# An antibody interface on Csx16

An arginine stands out at this site on Csx16, a CRISPR-associated protein from Pseudomonadota, placing a positive charge beside the hydrophobic side chains of its strands. The binder is an antibody Fv, and each variant is made from the running best and compared with it. All structures and binding changes described here come from a computational assessment of predicted interfaces, not from measurement.

Target sequence: MTIWLVTRHPGAIEWVARQGIQWDKHAAHLDPCEITAGDTVIGSLPINLAAEICNRGARYFNLSLNLPAHLRGRELDAATLTACEARLEEYIVKKVNS

Starting design: VH: QVQLVQSGAEVKKPGSSVKVSCKASGGTVTYYAIHWVRQAPGQGLEWIGRIVPYNGDTNYNQKFKGRATITADKSTSTAYMELSSLRSEDTAVYYCARSHIIEPRPGPYWGQGTLVTVSS VL: QIQLTQSPSSLSASVGDRVTITCSASSSINRLYWYQQKPGKAPKAWIYYASHLQSGVPSRFSGSGSGTDYTLTISSLQPEDFATYYCQQEYSGLWTFGGGTKVEIK

The predicted pose of the binder on its target:
Amino acid sequence: MTIWLVTRHPGAIEWVARQGIQWDKHAAHLDPCEITAGDTVIGSLPINLAAEICNRGARYFNLSLNLPAHLRGRELDAATLTACEARLEEYIVKKVNS
Amino acid sequence: QVQLVQSGAEVKKPGSSVKVSCKASGGTVTYYAIHWVRQAPGQGLEWIGRIVPYNGDTNYNQKFKGRATITADKSTSTAYMELSSLRSEDTAVYYCARSHIIEPRPGPYWGQGTLVTVSS
Amino acid sequence: QIQLTQSPSSLSASVGDRVTITCSASSSINRLYWYQQKPGKAPKAWIYYASHLQSGVPSRFSGSGSGTDYTLTISSLQPEDFATYYCQQEYSGLWTFGGGTKVEIK
């Protein structure tokens, strides 16, 4: 059972650490083949990857924020992420079979 | 450093209710749960339920559904457990414990316990 | 619903003895913890994720296991180790405790 932090952004790494969270592994990009049942993933995954890890039995915590337009595309430090109401939200993501 | 301080011991009559408080100080503020666990004299630990104060989510041991109510007041960092329709077998030390909902290490941190005695 | 069965329920041992306590789950589990509790005190977190010692736990303690079968071992029992030990499983924030194993002075 492994806690993954998946992000390429140094500000996000620092912000998550400020929440008192310790992780076991960090990766800039998720390899879903490394995820097993009982793992926890923290990150901002594309919806299809979030669905895949949930299907493998992992918990998914999304780093969500309210991003104003003038900050889009910028590398944000942890203080700026906090000002943008950064938060961790748990999701169960499932691909609809149609 | 997280510290949990519980309300004092209580003596209750059968059929009444008890409400135990658990005030947390120190540590991070948002991604934690407060669990309630009891221990009857000479017996093992029994999980009652939990609350996530940040969003109000609760979960209960099925044994206690309908009798236990767990609440929280974020502004005072205090969780509460109310047990109704008390019986003599509810005599126990009631503990609160705090754990992180995402990364439950190190921990959990435990309160000092509250003795609740149910007698005629 | 997962049930945890600890064995033995109690044991008597001497200082220096090797002690092994087992915890068996009714079905496969991922997140198992151990607690130490002394009389009149709250439980203390002791081992997390089956095998990792909490900070301050002496190295004579170890944990092992996976799936349904878990053990806590004390390699050379010390006077301060006489206590009750509980296993605990966590699943999506829900907790289940084993019945406990009381370790007593022989």
């Amino acid at each position: 059972m492994t806690i993954w932090l998946v992000t390429r952004h140094p500000g996000a790494i620092e912000w998550v650490a400020r929440q008192g969270i310790q992780w076991d592994k960090h990766a800039a990009h998720l390899d879903p083949c490394e995820i097993t049942a009982g793992d926890t993933v923290i990150g901002s995954l594309p919806i299809n990857l979030a669905a895949e890890i949930c299907n493998r039995g992992a918990r998914y915590f999304n780093l969500s924020l309210n991003l104003p337009a003038h900050l889009r595309g910028r590398e944000l430090d942890a203080a700026t992420l906090t000002a943008c109401e950064a938060r961790l939200e748990e999701y169960i993501v499932k691909k609809v079979n149609s | 450093q997280v510290q949990l301080v519980q309300s004092g011991a209580e003596v209750k009559k059968p059929g009444s209710s008890v409400k135990v408080s658990c005030k947390a100080s120190g540590g991070t503020v948002t991604y934690y749960a407060i669990h309630w666990v009891r221990q009857a004299p000479g017996q093992g630990l029994e999980w009652i339920g939990r609350i996530v104060p940040y969003n109000g989510d609760t979960n209960y041991n099925q044994k206690f559904k309908g009798r236990a109510t767990i609440t929280a007041d974020k502004s005072t960092s205090t969780a509460y457990m109310e047990l109704s329709s008390l019986r003599s077998e509810d005599t126990a030390v009631y503990y609160c414990a705090r754990s992180h909902i995402i990364e439950p290490r190190p921990g959990p941190y435990w309160g000092q316990g509250t003795l609740v005695t149910v007698s005629s | 619903q997962i049930q945890l069965t600890q064995s033995p329920s109690s044991l008597s041992a001497s200082v220096g003895d090797r002690v092994t306590i087992t915890c068996s789950a009714s079905s496969s589990i991922n997140r198992l913890y151990w607690y130490q509790q002394k009389p009149g005190k709250a439980p203390k977190a002791w081992i997390y994720y089956a095998s990792h010692l909490q900070s301050g736990v002496p190295s004579r303690f170890s944990g092992s296991g996976s799936g349904t079968d878990y053990t806590l071992t004390i390699s050379s029992l010390q006077p301060e180790d006489f206590a009750t030990y509980y296993c605990q499983q966590e699943y999506s924030g829900l907790w289940t405790f084993g019945g406990g194993t009381k370790v007593e002075i022989k």

Numbering is sequential along each chain, and binder residues are labelled heavy or light. The arginine is target Arg59.

## The light chain near the target's N-terminus

The predicted consequence of light R31L/Y49A is weakened binding. In the starting design, light Arg31 of CDR-L1 and light Tyr49 of CDR-L2 both rest against target Met1. Light Arg31 also hydrogen-bonds to target Thr40 and the Gly38 backbone, although it lies near the like charge of target Arg59. Leucine cannot make these bonds, and alanine offers little packing surface. The variant has no reliable pose, so these explanations are inferences, and the starting design remains the running best.

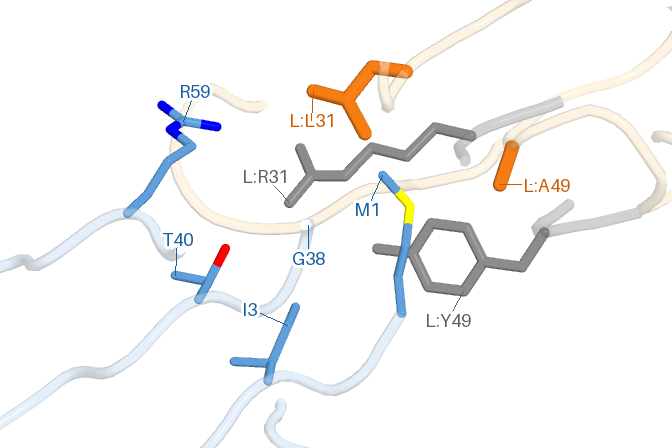
Light R31L/Y49A beside target Met1, Gly38, Thr40 and Arg59, with old side chains gray, new ones orange and target residues blue. Dashes in these pictures mark polar contacts in a single prediction; the description keeps to bonds found in a majority of the models.

## The heavy-chain loops and the hydrophobic patch

In this binder, heavy Y31V leaves predicted binding about the same. Heavy Tyr31 of CDR-H1 lies against target Gln19 and Leu88 and hydrogen-bonds to the Leu88 backbone, whereas valine reaches only Gln19. Elsewhere, heavy Ile102 trades target Leu88 for Ile3, which heavy Glu103 releases. Heavy Ile101 meets target Phe61, and light Ser92 gains a hydrogen bond to target Glu90. These gains may offset the losses, but the mutation is not carried forward.

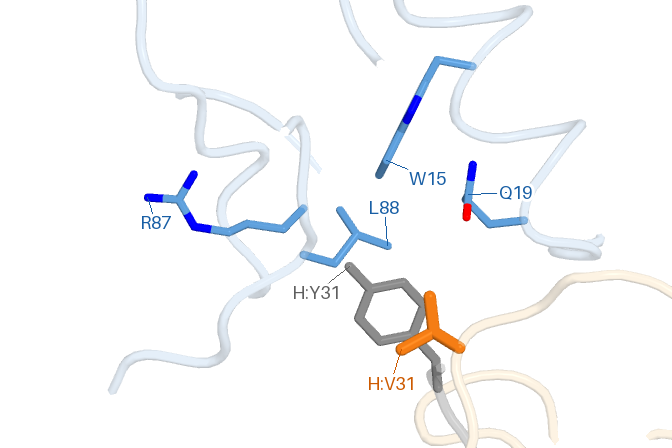
Heavy Y31V with target Trp15, Gln19, Arg87 and Leu88.

If the binder takes on heavy I102F, its engagement with the target is expected to be impaired. Heavy Ile102, in CDR-H3, sits on a hydrophobic patch formed by target Ile42, Phe61 and Leu88. Phenylalanine is also nonpolar, but its larger, rigid ring may fit this surface poorly. No dependable placement emerges for the variant.

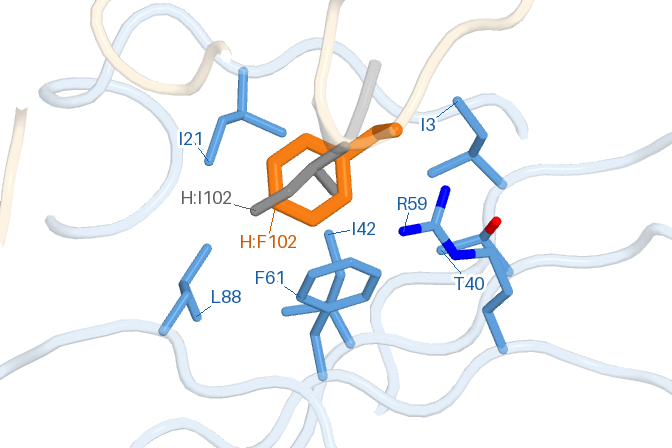
Heavy I102F with target residues including Ile42, Phe61 and Leu88.

Applied to this binder, heavy I102M is predicted to be detrimental to binding. Methionine is flexible and close to isoleucine in size, yet its contacts with the patch cannot be assigned with confidence. Together with the phenylalanine result, this suggests that shape matters as well as hydrophobicity.

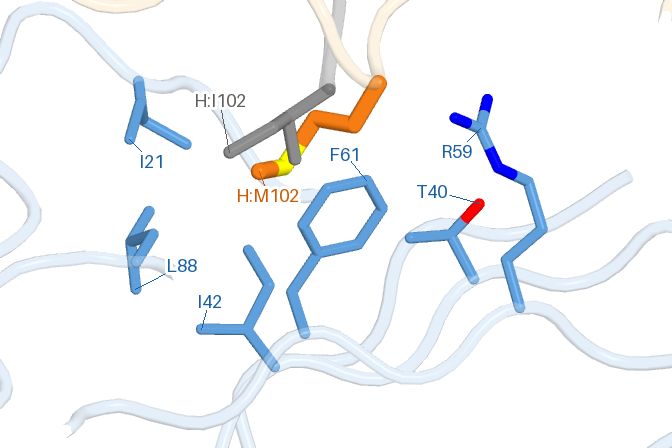
Heavy I102M with target Ile21, Thr40, Ile42, Arg59, Phe61 and Leu88.

## Around CDR-L1 and CDR-H3

The computed consequence of heavy I102M with light N30K is weaker binding. Light Asn30 of CDR-L1 touches target Gly38, and lysine puts a longer, charged side chain in its place. The resulting pose is uncertain. Because heavy I102M is already unfavorable alone, the variant shows only that the lysine does not rescue it.

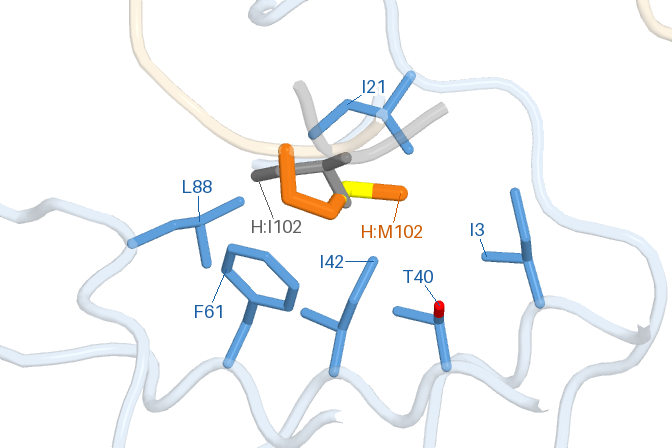
Heavy I102M in the double mutant, with target residues including Ile3, Ile42, Phe61 and Leu88.

In this binder, light N30V/R31F reduces modelled binding. Both polar side chains beside target Gly38 become hydrophobic, and phenylalanine cannot reproduce the arginine's hydrogen bonds to target Gly38 and Thr40. Loss of polar pairing is a plausible cause, although the variant has no trustworthy pose and the mutations are not separated.

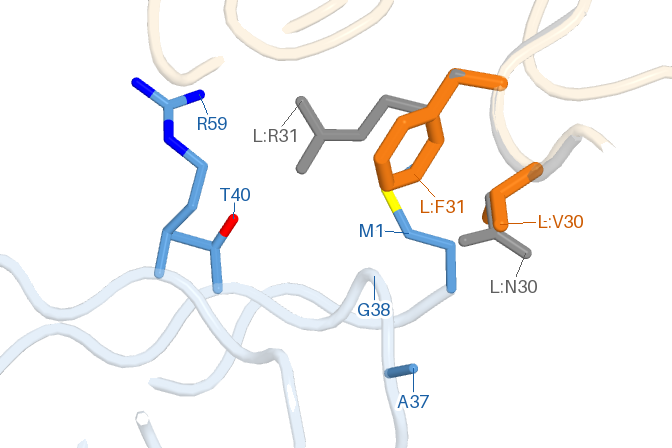
Light N30V/R31F overlaid on the earlier design's pose, near target Met1, Gly38, Thr40 and Arg59.

If the binder takes on heavy I101E, its predicted engagement is impaired. Heavy Ile101 of CDR-H3 hydrogen-bonds to target Arg59 through its backbone. A glutamate might seem a natural partner for that arginine, but a backbone bond does not mean the side chain points toward it. The complex is left unresolved, perhaps because the position favors a nonpolar side chain.

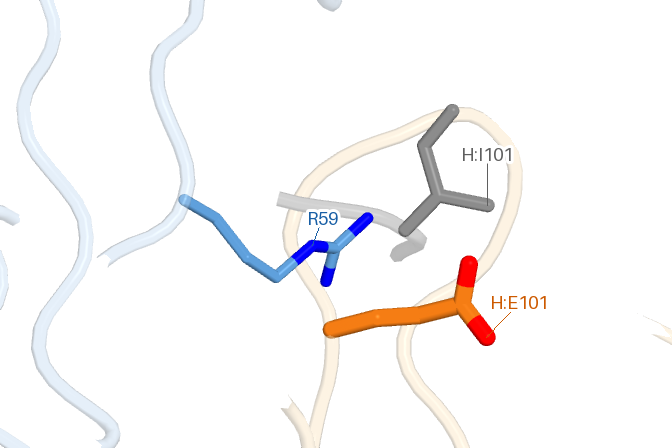
Heavy I101E with target Arg59.

Applied together, heavy H100T/R105H are predicted to harm binding. Within CDR-H3, heavy His100 leans on target Ile21, while heavy Arg105 forms a salt bridge with target Asp24 and a hydrogen bond to the Gln22 backbone. Threonine is smaller than histidine, and histidine is shorter than arginine and mostly uncharged. Either change could explain the poorly defined pose.

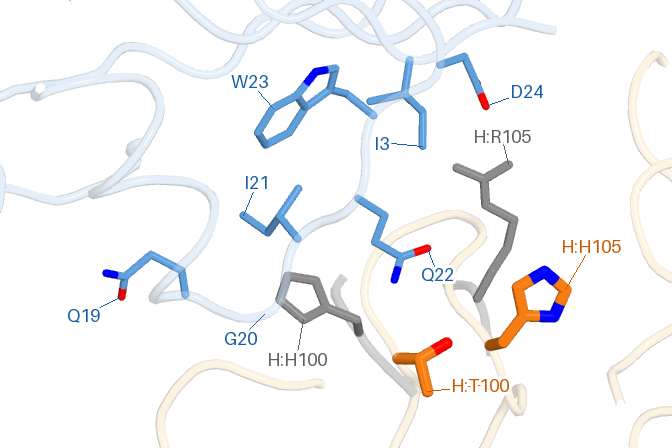
Heavy H100T/R105H overlaid on the earlier design's pose, near target Ile21, Gln22 and Asp24.

The expected consequence of heavy T28L/Y31D/E103K is weakened binding. Heavy Thr28 of CDR-H1 has no persistent target contact. Aspartate removes the heavy Tyr31 ring from target Gln19 and Leu88, and lysine reverses the charge where heavy Glu103 of CDR-H3 lies along target Ile3, Ile21 and Gln22. With no reliable structure for the combination, no single mutation can be blamed.

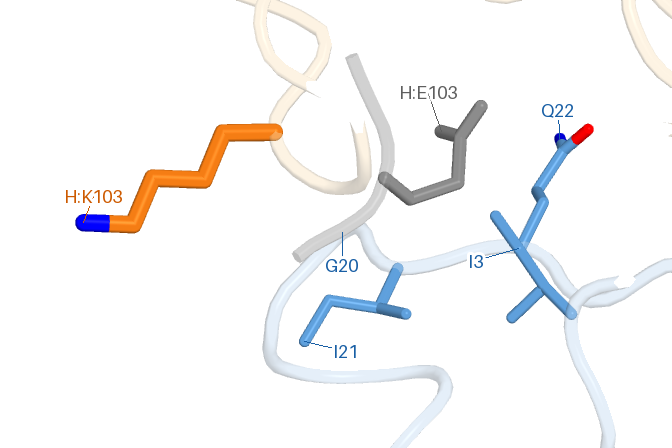
Heavy E103K with target Ile3, Gly20, Ile21 and Gln22.

In this binder, light R31L alone reduces predicted binding. The pose becomes uncertain even with light Tyr49 intact, so the leucine is sufficient to do harm. Any relief of repulsion from target Arg59 apparently fails to repay the loss of hydrogen bonding to target Gly38 and Thr40.

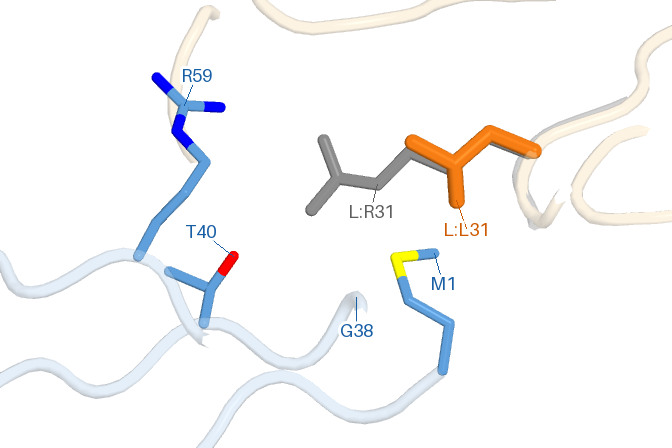
Light R31L overlaid on the earlier design's pose, near target Met1, Gly38, Thr40 and Arg59.

If the binder takes on heavy I102L with light R31Q, its engagement is expected to suffer. Leucine moves the branch point of the side chain facing the hydrophobic patch, while glutamine shortens and neutralizes the one facing target Thr40. The new contacts remain undefined, and the leucine's own effect is not isolated.

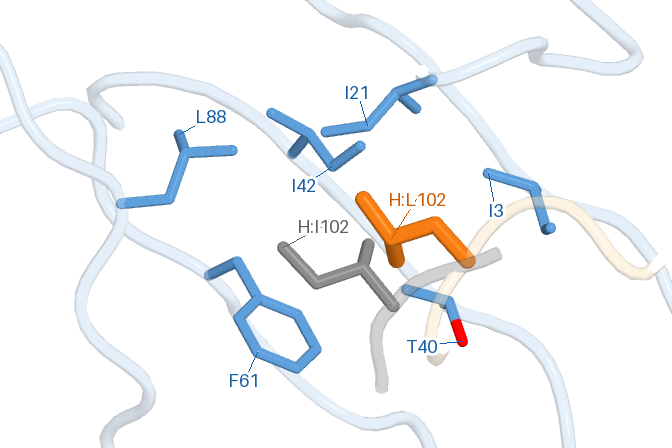
Heavy I102L overlaid on the earlier design's pose, near target Ile42, Phe61 and Leu88.

Applied alone, light R31Q is predicted to be detrimental. Glutamine can donate hydrogen bonds, yet it yields no convincing arrangement against target Met1, Gly38 and Thr40. Alongside the other replacements here, this suggests a need for arginine's reach or charge beyond simple polarity. The starting design is still the running best.

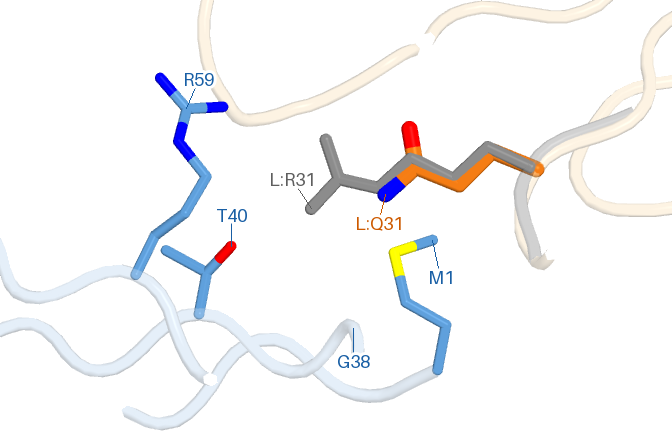
Light R31Q overlaid on the earlier design's pose, near target Met1, Gly38, Thr40 and Arg59.

## CDR-H3 and the surrounding loops

The predicted consequence of heavy E103D with light L53R is greatly strengthened binding. Aspartate keeps the negative charge on a side chain one methylene shorter, staying against target Ile3 while leaving Ile21 and Gln22. Heavy His100 also leaves target Ile21. Light position 53, in CDR-L2, makes no steady contact before or after. The contacts do not explain so large a gain, and neither mutation can be credited alone. Both enter the running best.

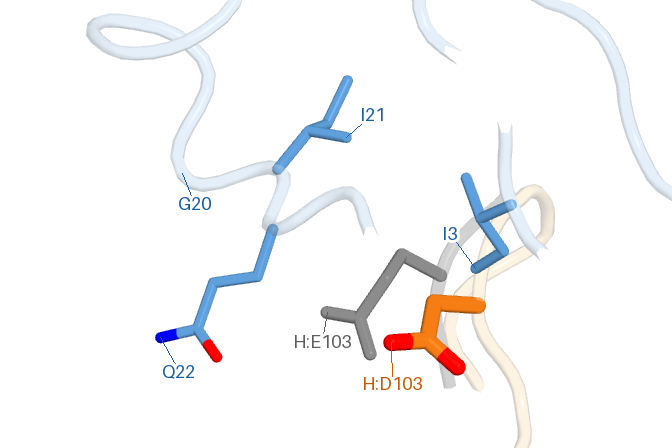
Heavy E103D with target Ile3, Gly20, Ile21 and Gln22.

In this new background, heavy I101L boosts predicted binding. The backbone hydrogen bond to target Arg59 persists, and leucine, unlike the earlier glutamate, keeps the position nonpolar. The pose shifts, bringing heavy Thr30 against target Gln19 with hydrogen bonding that includes a link between their backbones. This may outweigh what is lost: heavy Tyr54's hydrogen bond to the target Leu88 backbone, heavy Ile102's contact with that leucine, and light Glu90's salt bridge to target Arg59. The variant becomes the running best.

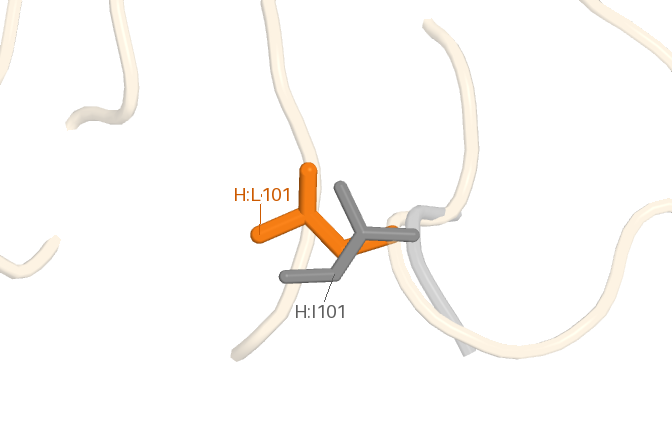
Heavy I101L, with no target residue close enough to be drawn.

If the binder takes on heavy V52L/P106S with light W95S, its engagement is predicted to be enhanced. These positions lie in CDR-H2, CDR-H3 and CDR-L3, respectively, and none consistently touches the target in either form. Elsewhere, heavy Arg105 loses contact with target Ile3, which does not account for the gain. An indirect effect on loop conformation is possible. The mutations are carried forward as a group.

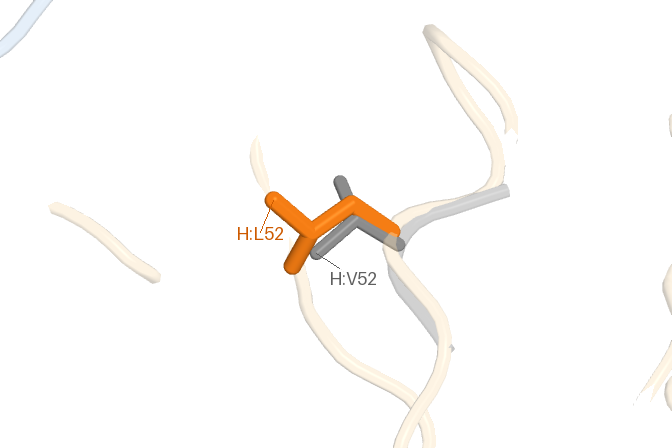
Heavy V52L, with no target residue near enough to appear.

## The interface as a whole

The overall best design carries heavy V52L/I101L/E103D/P106S and light L53R/W95S. It is predicted to bind far better than the start, through a confidently modelled interface.

Final design: VH: QVQLVQSGAEVKKPGSSVKVSCKASGGTVTYYAIHWVRQAPGQGLEWIGRILPYNGDTNYNQKFKGRATITADKSTSTAYMELSSLRSEDTAVYYCARSHLIDPRSGPYWGQGTLVTVSS VL: QIQLTQSPSSLSASVGDRVTITCSASSSINRLYWYQQKPGKAPKAWIYYASHRQSGVPSRFSGSGSGTDYTLTISSLQPEDFATYYCQQEYSGLSTFGGGTKVEIK

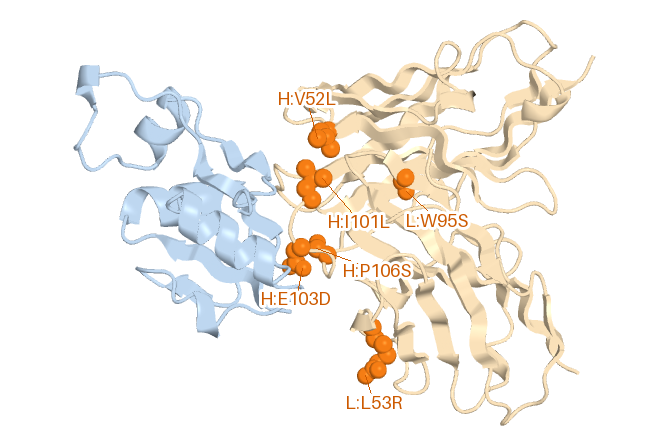
The final complex, with the target pale blue, the binder pale orange and side chains that differ from the start as orange spheres.

The predictions favor an interface built around CDR-H3. Heavy position 101 suits a nonpolar residue, preferably leucine, with its backbone bonded to target Arg59. Heavy position 102 favors isoleucine, which finally lies against target Ile21 and Phe61. The short, acidic heavy Asp103 meets target Ile3, heavy Pro104 and Arg105 cover target Met1, and that long, basic side chain also pairs with target Asp24.

On the flanks, heavy Thr30 and Tyr31 hold target Gln19, with the tyrosine also reaching Leu88, although valine is tolerated in its place in the starting design. Aromatic light Tyr48 and Tyr49 lie against target Met1, and the latter also touches target Gly38 and hydrogen-bonds to Arg59. Light position 31 favors arginine, which now rests on target Arg59 despite their like charges and forms a salt bridge with target Glu90.

The predictions argue against phenylalanine or methionine at heavy 102, glutamate at heavy 101, and leucine or glutamine at light 31. They favor conservative changes to the contacting residues of CDR-H3, with mutations that succeed as a group kept together.